# Design review: a minibinder against an RNA polymerase sigma factor 70 region 4 type 2 domain-containing protein

The starting design is a 66-residue minibinder that lays its second and third helices across a mostly helical surface of the target, an RNA polymerase sigma factor 70 region 4 type 2 domain-containing protein from Prolixibacteraceae. Every structure and outcome here comes from computation, with no measured affinity behind it.

Target sequence: MKIVKEIGFDEAGLWRKFKSGSQDALGIIFQHYFRELYYYGLKIIPVSDIVKDVIQEMFVQLWGRRATLGIVKNIKAYLLVTLRRELIRTLKNAKSELLDEGMKINGFIISTEDFIIESEDRVEFNEKLAASIQSLTARQREVIFLRFYNNLDFPELAEVLGMNVQSVRNLLFRSLEKIREGLRGLGLHKTDNLEIILFHLFSKNHKIL

Starting design: MNVEEVKKIIDESNPKSIDEGFKLFFELFSKLDEDLKKAGDPELARKEFKEFFRLFLELFSELEAR

In silico complex, binder last:
Amino acid sequence: MKIVKEIGFDEAGLWRKFKSGSQDALGIIFQHYFRELYYYGLKIIPVSDIVKDVIQEMFVQLWGRRATLGIVKNIKAYLLVTLRRELIRTLKNAKSELLDEGMKINGFIISTEDFIIESEDRVEFNEKLAASIQSLTARQREVIFLRFYNNLDFPELAEVLGMNVQSVRNLLFRSLEKIREGLRGLGLHKTDNLEIILFHLFSKNHKIL
Amino acid sequence: MNVEEVKKIIDESNPKSIDEGFKLFFELFSKLDEDLKKAGDPELARKEFKEFFRLFLELFSELEAR
């Protein structure tokens, strides 16, 4: 679905207009991507004001340097690469301060708060799914979020994570297998499409801008 | 134009939806950008745009909470 939306959304034309100084193009880029950037950023640094500040500075730099930026094939992936880099830098510089506040940053944390709440019948399933995801490594949790919340395809995942495509495929496969194992007691059959379930649960949880 | 005027206009317009918020965003961004280019002060422009984006992030957060 997201691939069809991106095809109907002329990213190359939008980027070209942005580089030529179109303020409308900047606004469309901001409107289209801010929410996904913000929620992803909170997974790296779970402090709203810090994530918002980094995103704000990123857009200021993007606008100011627009004429010298290169050709961008995928705006979403470009923005996520940039955001990830800046947040990791910010985290390194502020690590002792965050620890002093009693905050333990152990990696990409995913919980039931990241899922849509459909009904009481789904509460136990969502809790077990969140527990299964929490048992993953931080890198495995990140690939799950980027795939299912940010809707990145394999080349885009590879770009954001700094991996080759085959390594990303393997990482995602192993992550999904671990999740399936954790859901075994809830009647998730091997023919059930876990990816569709994850897509549904993540993509409808947009409570914070 | 400056960000203090942007804040006043946001308050006076009191946009009720995300679409109204973005209409206001496009209009005010254009005016702010034009004036900051004329001023020719990169540090001022950086500070003003950062505050501009902050104001609209707050607005959109409030509109979504409703």

Along binder helix 2, Phe22, Phe25, Phe26 and Phe29 cover the target stretch from Gln23 to Gln31, and binder Phe29 and Asp33 also meet target Trp63. From helix 3, Phe53 sits among target Phe30, Gln56, Phe59 and Val60, with binder Leu57 and Phe60 extending this largely hydrophobic patch. Around it, binder Arg46, Lys50 and Glu64 form salt bridges with target Glu57, Asp53 and Arg35, respectively.

All substitutions are in the binder. Each mutant is made from, and compared with, the working design, meaning the best one so far.

## Helix 2 and the surface around target Trp63

Phe29 to Leu, in helix 2, is predicted to impair binding. The phenylalanine ring lies against target Gln23, Leu26 and Trp63, whereas the mutant cannot be placed reliably on the target. Leucine is also hydrophobic, so the site probably calls for the reach or flat face of a ring. Phe29 stays.

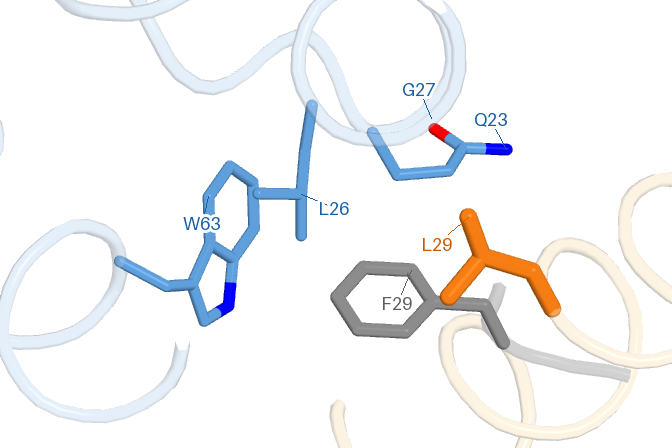
Phe29 to Leu, with the old side chain in gray, the new one in orange, and target Gln23, Leu26, Gly27 and Trp63 in blue. The close-ups each come from a single predicted structure, whose polar contacts are dashed; the text follows the consensus of the predictions, so the two can differ.

With Phe26 to Lys in helix 2 and Phe49 to Lys in helix 3, the design is expected to be a much stronger binder. Phe26 rests on target Asp24 and Gly27, while Lys26 keeps the Asp24 contact and adds a salt bridge to it. Lys49 holds on to target Val60 but gives up the contact Phe49 has with target Trp63. Elsewhere, binder Phe22 reaches target Ile28, Phe25 reaches target Leu26, and Lys50 pairs with target Glu57, although binder Ser30 and Asp33 lose their hydrogen bonds to target Gln23. A positive charge plausibly suits the acidic Asp24 better than a nonpolar ring does, but neither substitution can be credited alone. This mutant becomes the working design.

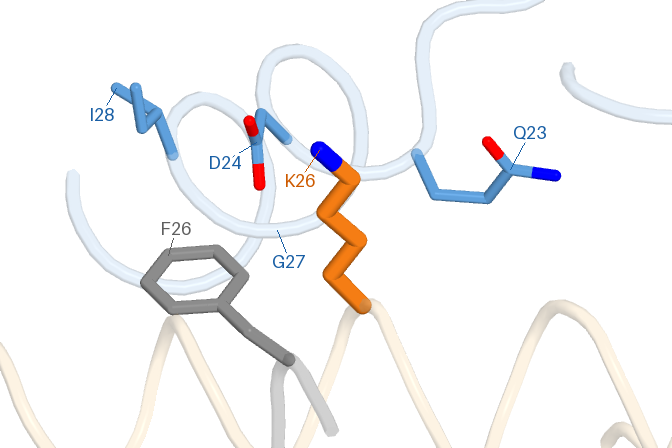
Phe26 to Lys beside target Gln23, Asp24, Gly27 and Ile28.

## The hydrophobic centre and its charged borders

Ile18 to Gln in helix 2, together with Phe53 to Val in helix 3, has a strongly negative predicted effect. Ile18 only grazes target Gln31, but Phe53 is surrounded by target Leu26, Phe30, Gln56, Phe59 and Val60. The mutant has no dependable modelled position. A valine too short to fill that pocket is the likelier cause, though the glutamine may contribute.

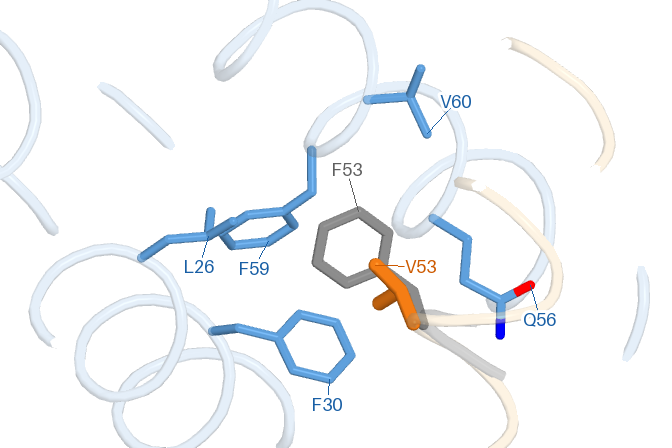
Phe53 to Val, with the mutant laid onto the earlier design's pose, among target Leu26, Phe30, Gln56, Phe59 and Val60.

Glu64 to Ser, near the end of helix 3, leaves the design less likely to bind, by the model. Glutamate makes a hydrogen bond to target Gln31 and a salt bridge to target Arg35, while serine merely brushes Gln31. It appears to lack both the length and the charge to hold this edge, and Glu64 is retained.

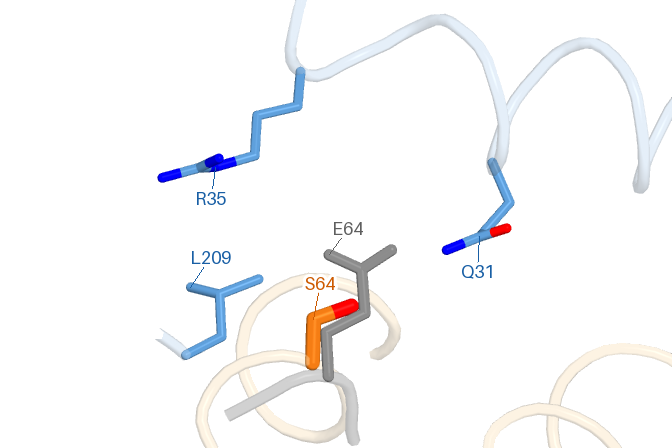
Glu64 to Ser near target Gln31, Arg35 and Leu209.

Combining Lys50 to His and Phe53 to Lys, both in helix 3, is predicted to impair binding severely. Lys50 forms salt bridges with target Asp53 and Glu57, and Phe53 fills the central pocket. With both replaced, the model finds no convincing complex. Histidine is mostly uncharged at neutral pH, and a lysine is costly to bury among nonpolar groups, so either substitution could be responsible.

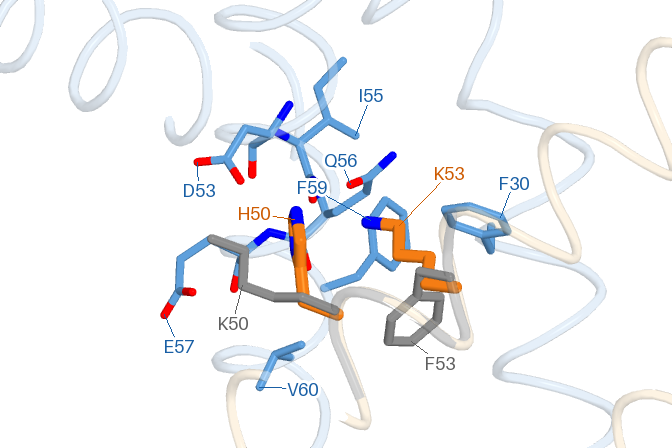
Phe53 to Lys and Lys50 to His, laid onto the earlier design's pose, with target Phe30, Asp53, Gln56, Glu57, Phe59 and Val60.

Lys49 to Arg is expected to give a much weaker binder. The lysine lies against target Val60, whereas arginine meets target Trp63 instead. Farther away, binder Phe22 loses target Gln31 and binder Leu57 loses target Phe30. Since the charge is unchanged, shape is the probable issue: the broad guanidinium group may alter how both helices settle. The working design keeps Lys49.

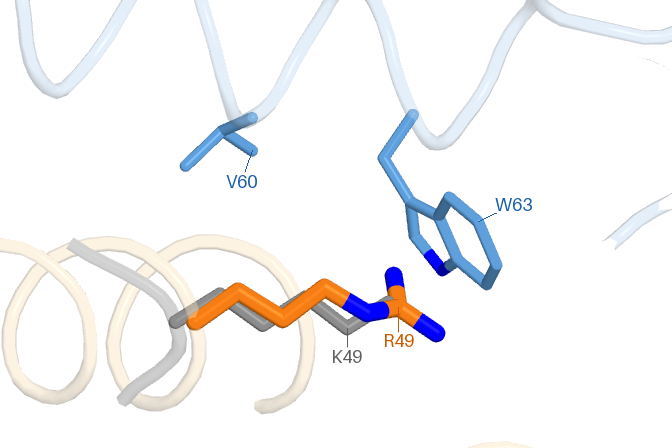
Lys49 to Arg next to target Val60 and Trp63.

For Asp33 to Gly in helix 2 with Glu64 to Leu in helix 3, the predicted effect is large and negative. The hydrogen bond from Asp33 to target Trp63 disappears, and glycine hardly reaches target Gln23. Leu64 trades the polar links to target Gln31 and Arg35 for contact with target Phe34 and Tyr39. The binder shifts, bringing its Leu57 against target Gln56, while its Phe22, Phe25 and Lys26 lose their packing against target Ile28, Leu26 and Asp24, respectively. The new hydrophobic contacts apparently do not repay these losses, and glycine may also loosen the helix.

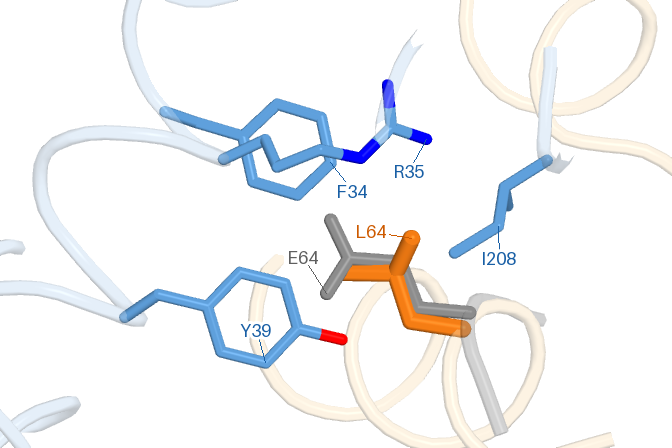
Glu64 to Leu, with the old binder laid onto the new pose, near target Phe34, Arg35, Tyr39 and Ile208.

By the model, Leu57 to Val in helix 3 makes binding far less likely. Both side chains touch target Phe30 and Phe34, but only leucine extends to target Lys52. That small difference does not fully explain so large a drop. Valine is shorter and branches close to the backbone, so it may both fill the site less well and sit less comfortably in a helix.

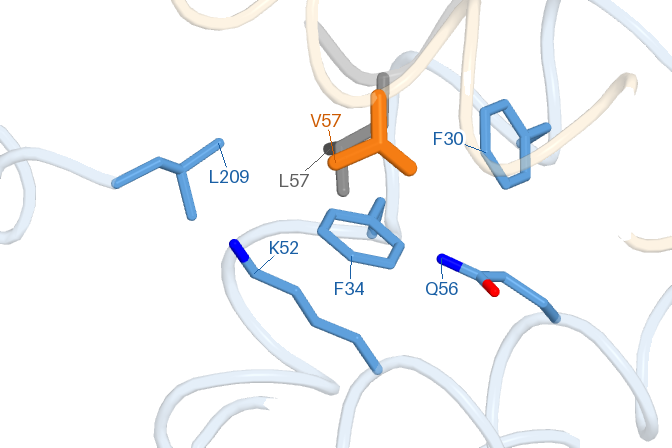
Leu57 to Val among target Phe30, Phe34, Lys52, Gln56 and Leu209.

The helix 3 pair Arg46 to Trp and Phe60 to Ser is predicted to impair binding greatly. In the working design, Arg46 forms a salt bridge with target Glu57 and Phe60 leans on target Gln31. No trustworthy pose emerges for the mutant. Bulk in place of charge at one end of the helix, or the loss of a large ring toward the other, could account for this.

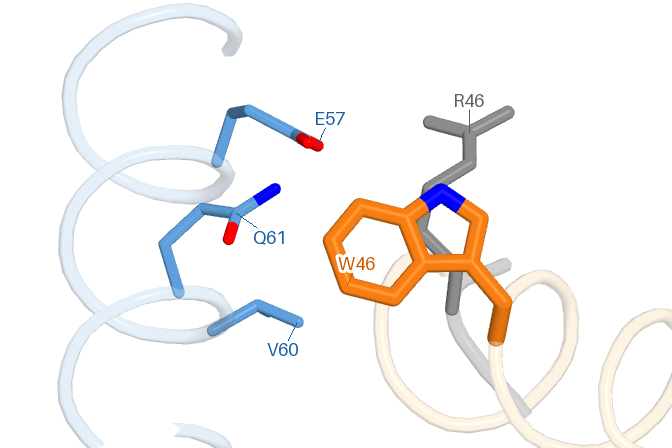
Arg46 to Trp beside target Glu57, Val60 and Gln61.

Lys49 to Tyr leaves predicted binding essentially unchanged. Tyrosine keeps the contact with target Val60 and adds target Trp63, and binder Asp33 regains its hydrogen bond to target Gln23. In exchange, binder Phe25 loses target Leu26, and binder Lys26 parts from target Asp24, salt bridge included. Position 49 therefore seems not to need a charge. Contact with Val60, which lysine and tyrosine share and arginine lacks, may matter more. Lys49 is carried forward.

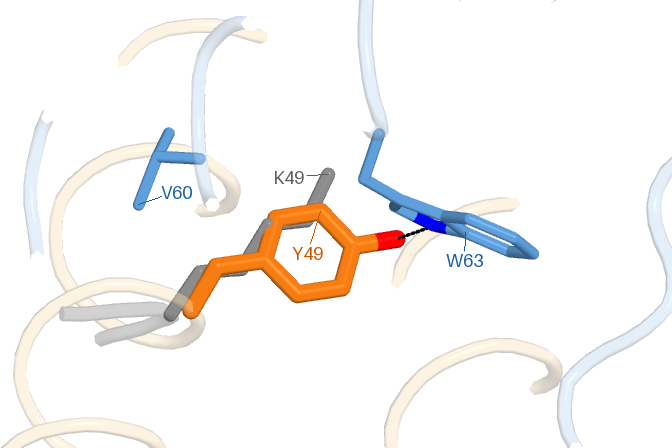
Lys49 to Tyr next to target Val60 and Trp63.

A mutant carrying Phe29 to Tyr and Glu64 to Tyr is expected to be a far weaker binder. Phe29 normally nestles against target Gln23, Leu26 and Trp63, and Glu64 bonds to target Gln31 and Arg35, but the mutant's placement is too uncertain to assign contacts. An added hydroxyl may fit poorly at position 29, and tyrosine cannot supply the salt bridge at 64. Their shares of the loss are unresolved.

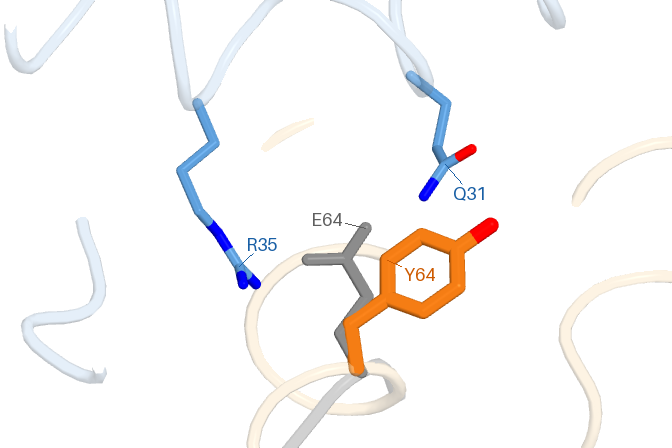
Glu64 to Tyr, with the mutant laid onto the earlier design's pose, near target Gln31 and Arg35.

Lys50 to Tyr, on its own, has a sharply negative predicted effect. Lysine bridges target Asp53 and Glu57, and with tyrosine there the model no longer settles on a bound arrangement. This single substitution suggests that the acidic patch needs a flexible, positively charged partner, for which a neutral ring is a poor replacement. The working design is unchanged.

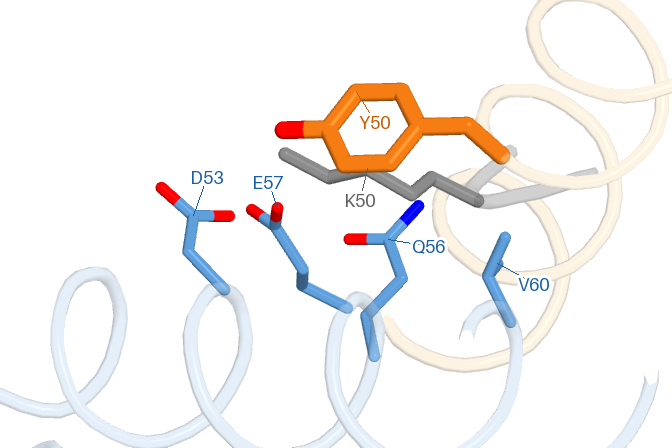
Lys50 to Tyr facing target Asp53, Gln56, Glu57 and Val60.

## The acidic edges at target Asp24 and Glu57

Lys26 to His in helix 2, with Arg46 to Asn in helix 3, is predicted to improve binding. At each site a salt bridge gives way to a hydrogen bond. His26 bonds to target Asp24 and lies against both it and target Gln23, while Asn46 bonds to target Glu57. Binder Ser30 also recovers its hydrogen bond to target Gln23. These edges can apparently be served by well-placed polar groups without a full charge. Both substitutions enter the working design.

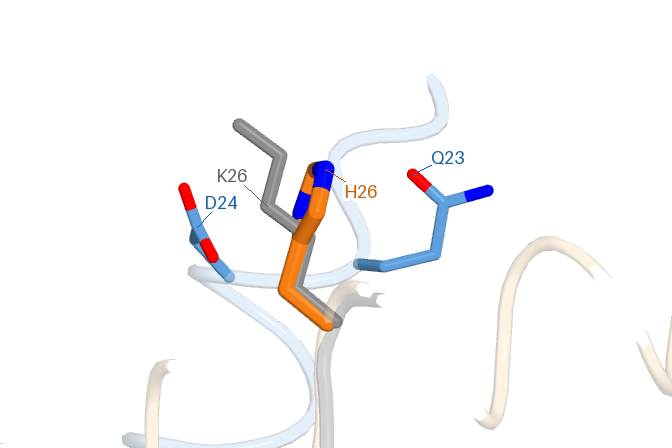
Lys26 to His beside target Gln23 and Asp24.

His26 to Lys, with Asn46 left in place, makes the design much less likely to bind, by the model. Lysine still touches target Asp24, but it lacks histidine's hydrogen bond and its contact with target Gln23, and the earlier salt bridge does not return. Binder Ser30 loses its bond to target Gln23, and binder Arg54 and Phe60 come away from target Gln56 and Phe30. This isolates histidine as the favored residue of the two when Asn46 is present, and gives no sign that Asn46 helps by itself. His26 stays.

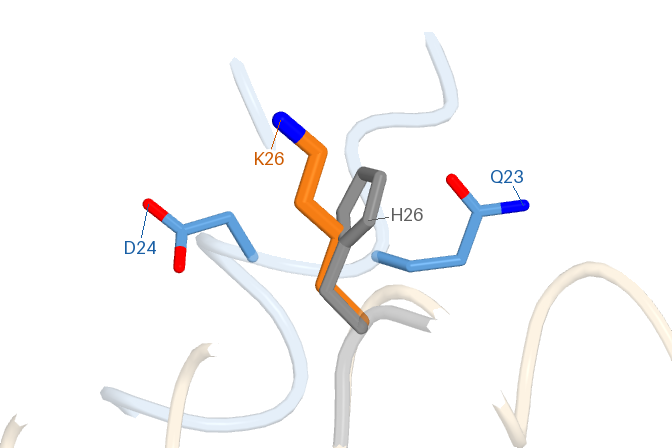
His26 to Lys beside target Gln23 and Asp24.

## The surface from target Gly27 to Phe34

The predicted effect of His26 to Met with Phe60 to Leu is strongly negative. His26 provides the hydrogen bond to target Asp24, and Phe60 covers target Phe30 and Gln31. The mutant yields no reliable complex. Methionine cannot donate that bond and leucine offers less surface than a ring, so both are plausible causes.

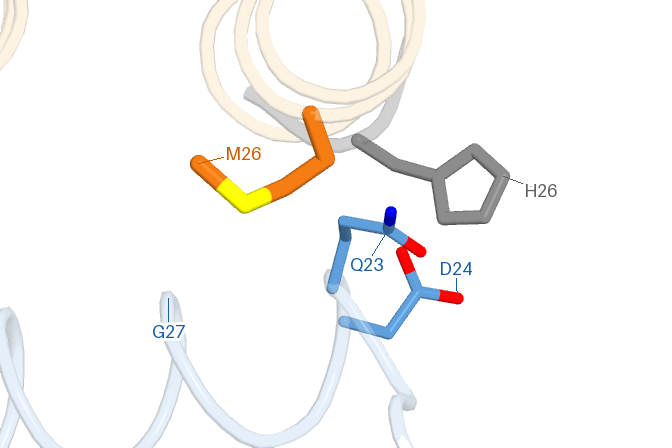
His26 to Met near target Gln23, Asp24 and Gly27.

Phe22 to Leu, in helix 2, is expected to make a stronger binder. Leucine touches the same target residues as phenylalanine, Gly27, Ile28 and Gln31, so its own contacts do not explain the gain. Elsewhere, binder Ile18 settles against target Gln31, Lys50 against target Val60 and Phe60 against target Phe34, while binder Ser30 loses its hydrogen bond to target Gln23. The smaller side chain may let the helices seat more closely. Leu22 joins the working design.

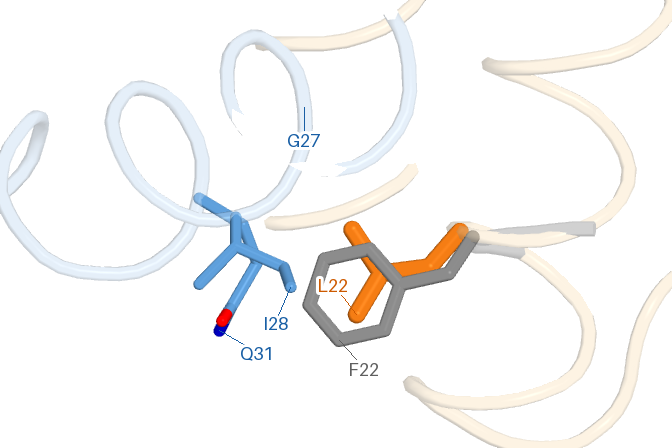
Phe22 to Leu against target Gly27, Ile28 and Gln31.

Phe25 to Leu in helix 2, paired with Leu57 to Arg in helix 3, is predicted to impair binding heavily. Phe25 lies over target Leu26 and Gly27, and Leu57 contacts target Phe30, Lys52 and Leu209. The model cannot position the mutant with any assurance. Arginine would bring a positive charge into a largely nonpolar site beside target Lys52, a likely penalty, though losing the ring at 25 may also matter. Neither substitution is kept.

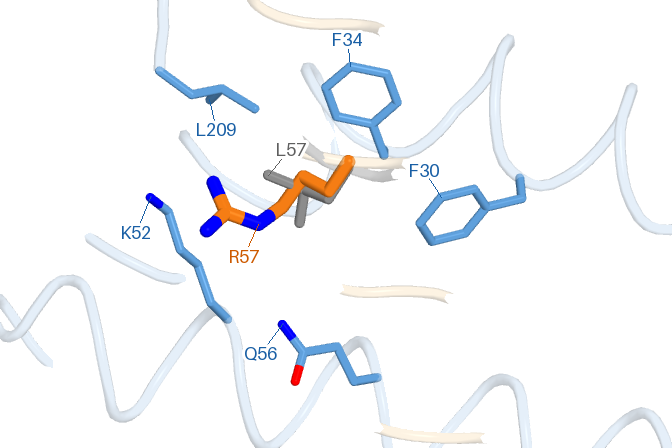
Leu57 to Arg, with the mutant laid onto the earlier design's pose, among target Phe30, Phe34, Lys52, Gln56 and Leu209.

## The whole interface

The best design of the series differs from the start by Phe22 to Leu, Phe26 to His, Arg46 to Asn and Phe49 to Lys. It is expected to be a much stronger binder than the starting design, and its interface is modelled with confidence.

Final design: MNVEEVKKIIDESNPKSIDEGLKLFHELFSKLDEDLKKAGDPELANKEKKEFFRLFLELFSELEAR

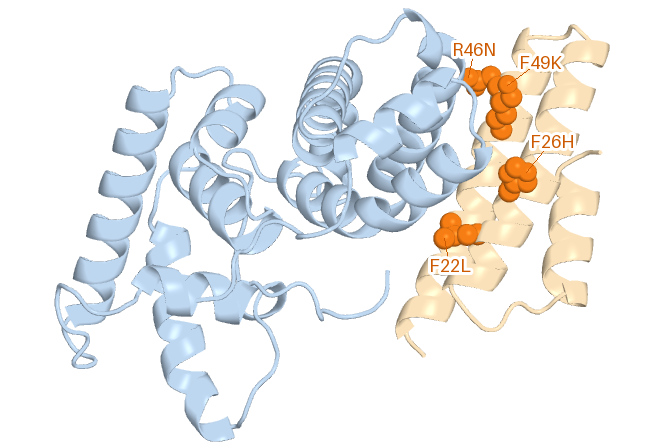
The final complex, with the target in pale blue, the binder in pale orange and the side chains that differ from the start as orange spheres.

The predictions favor a binder with a well-filled hydrophobic centre: Phe53 in the pocket around target Phe30, Phe59 and Val60, Leu57 beside it, and Phe29 against target Leu26 and Trp63. Single substitutions support Phe29 and Leu57, whereas the case for Phe25, Phe53 and Phe60 rests on paired ones. Larger is not always favored, since leucine outranks phenylalanine at binder position 22.

Around that centre, the model prefers polar partners matched to the target: Lys50 for target Asp53 and Glu57, Glu64 for target Gln31 and Arg35, and His26 for target Asp24, alongside Asn46 at target Glu57. Binder position 49 accepts lysine or tyrosine, both of which reach target Val60. The predictions argue against shrinking or charging the central side chains, removing the charges at 50 and 64, and placing arginine at 49.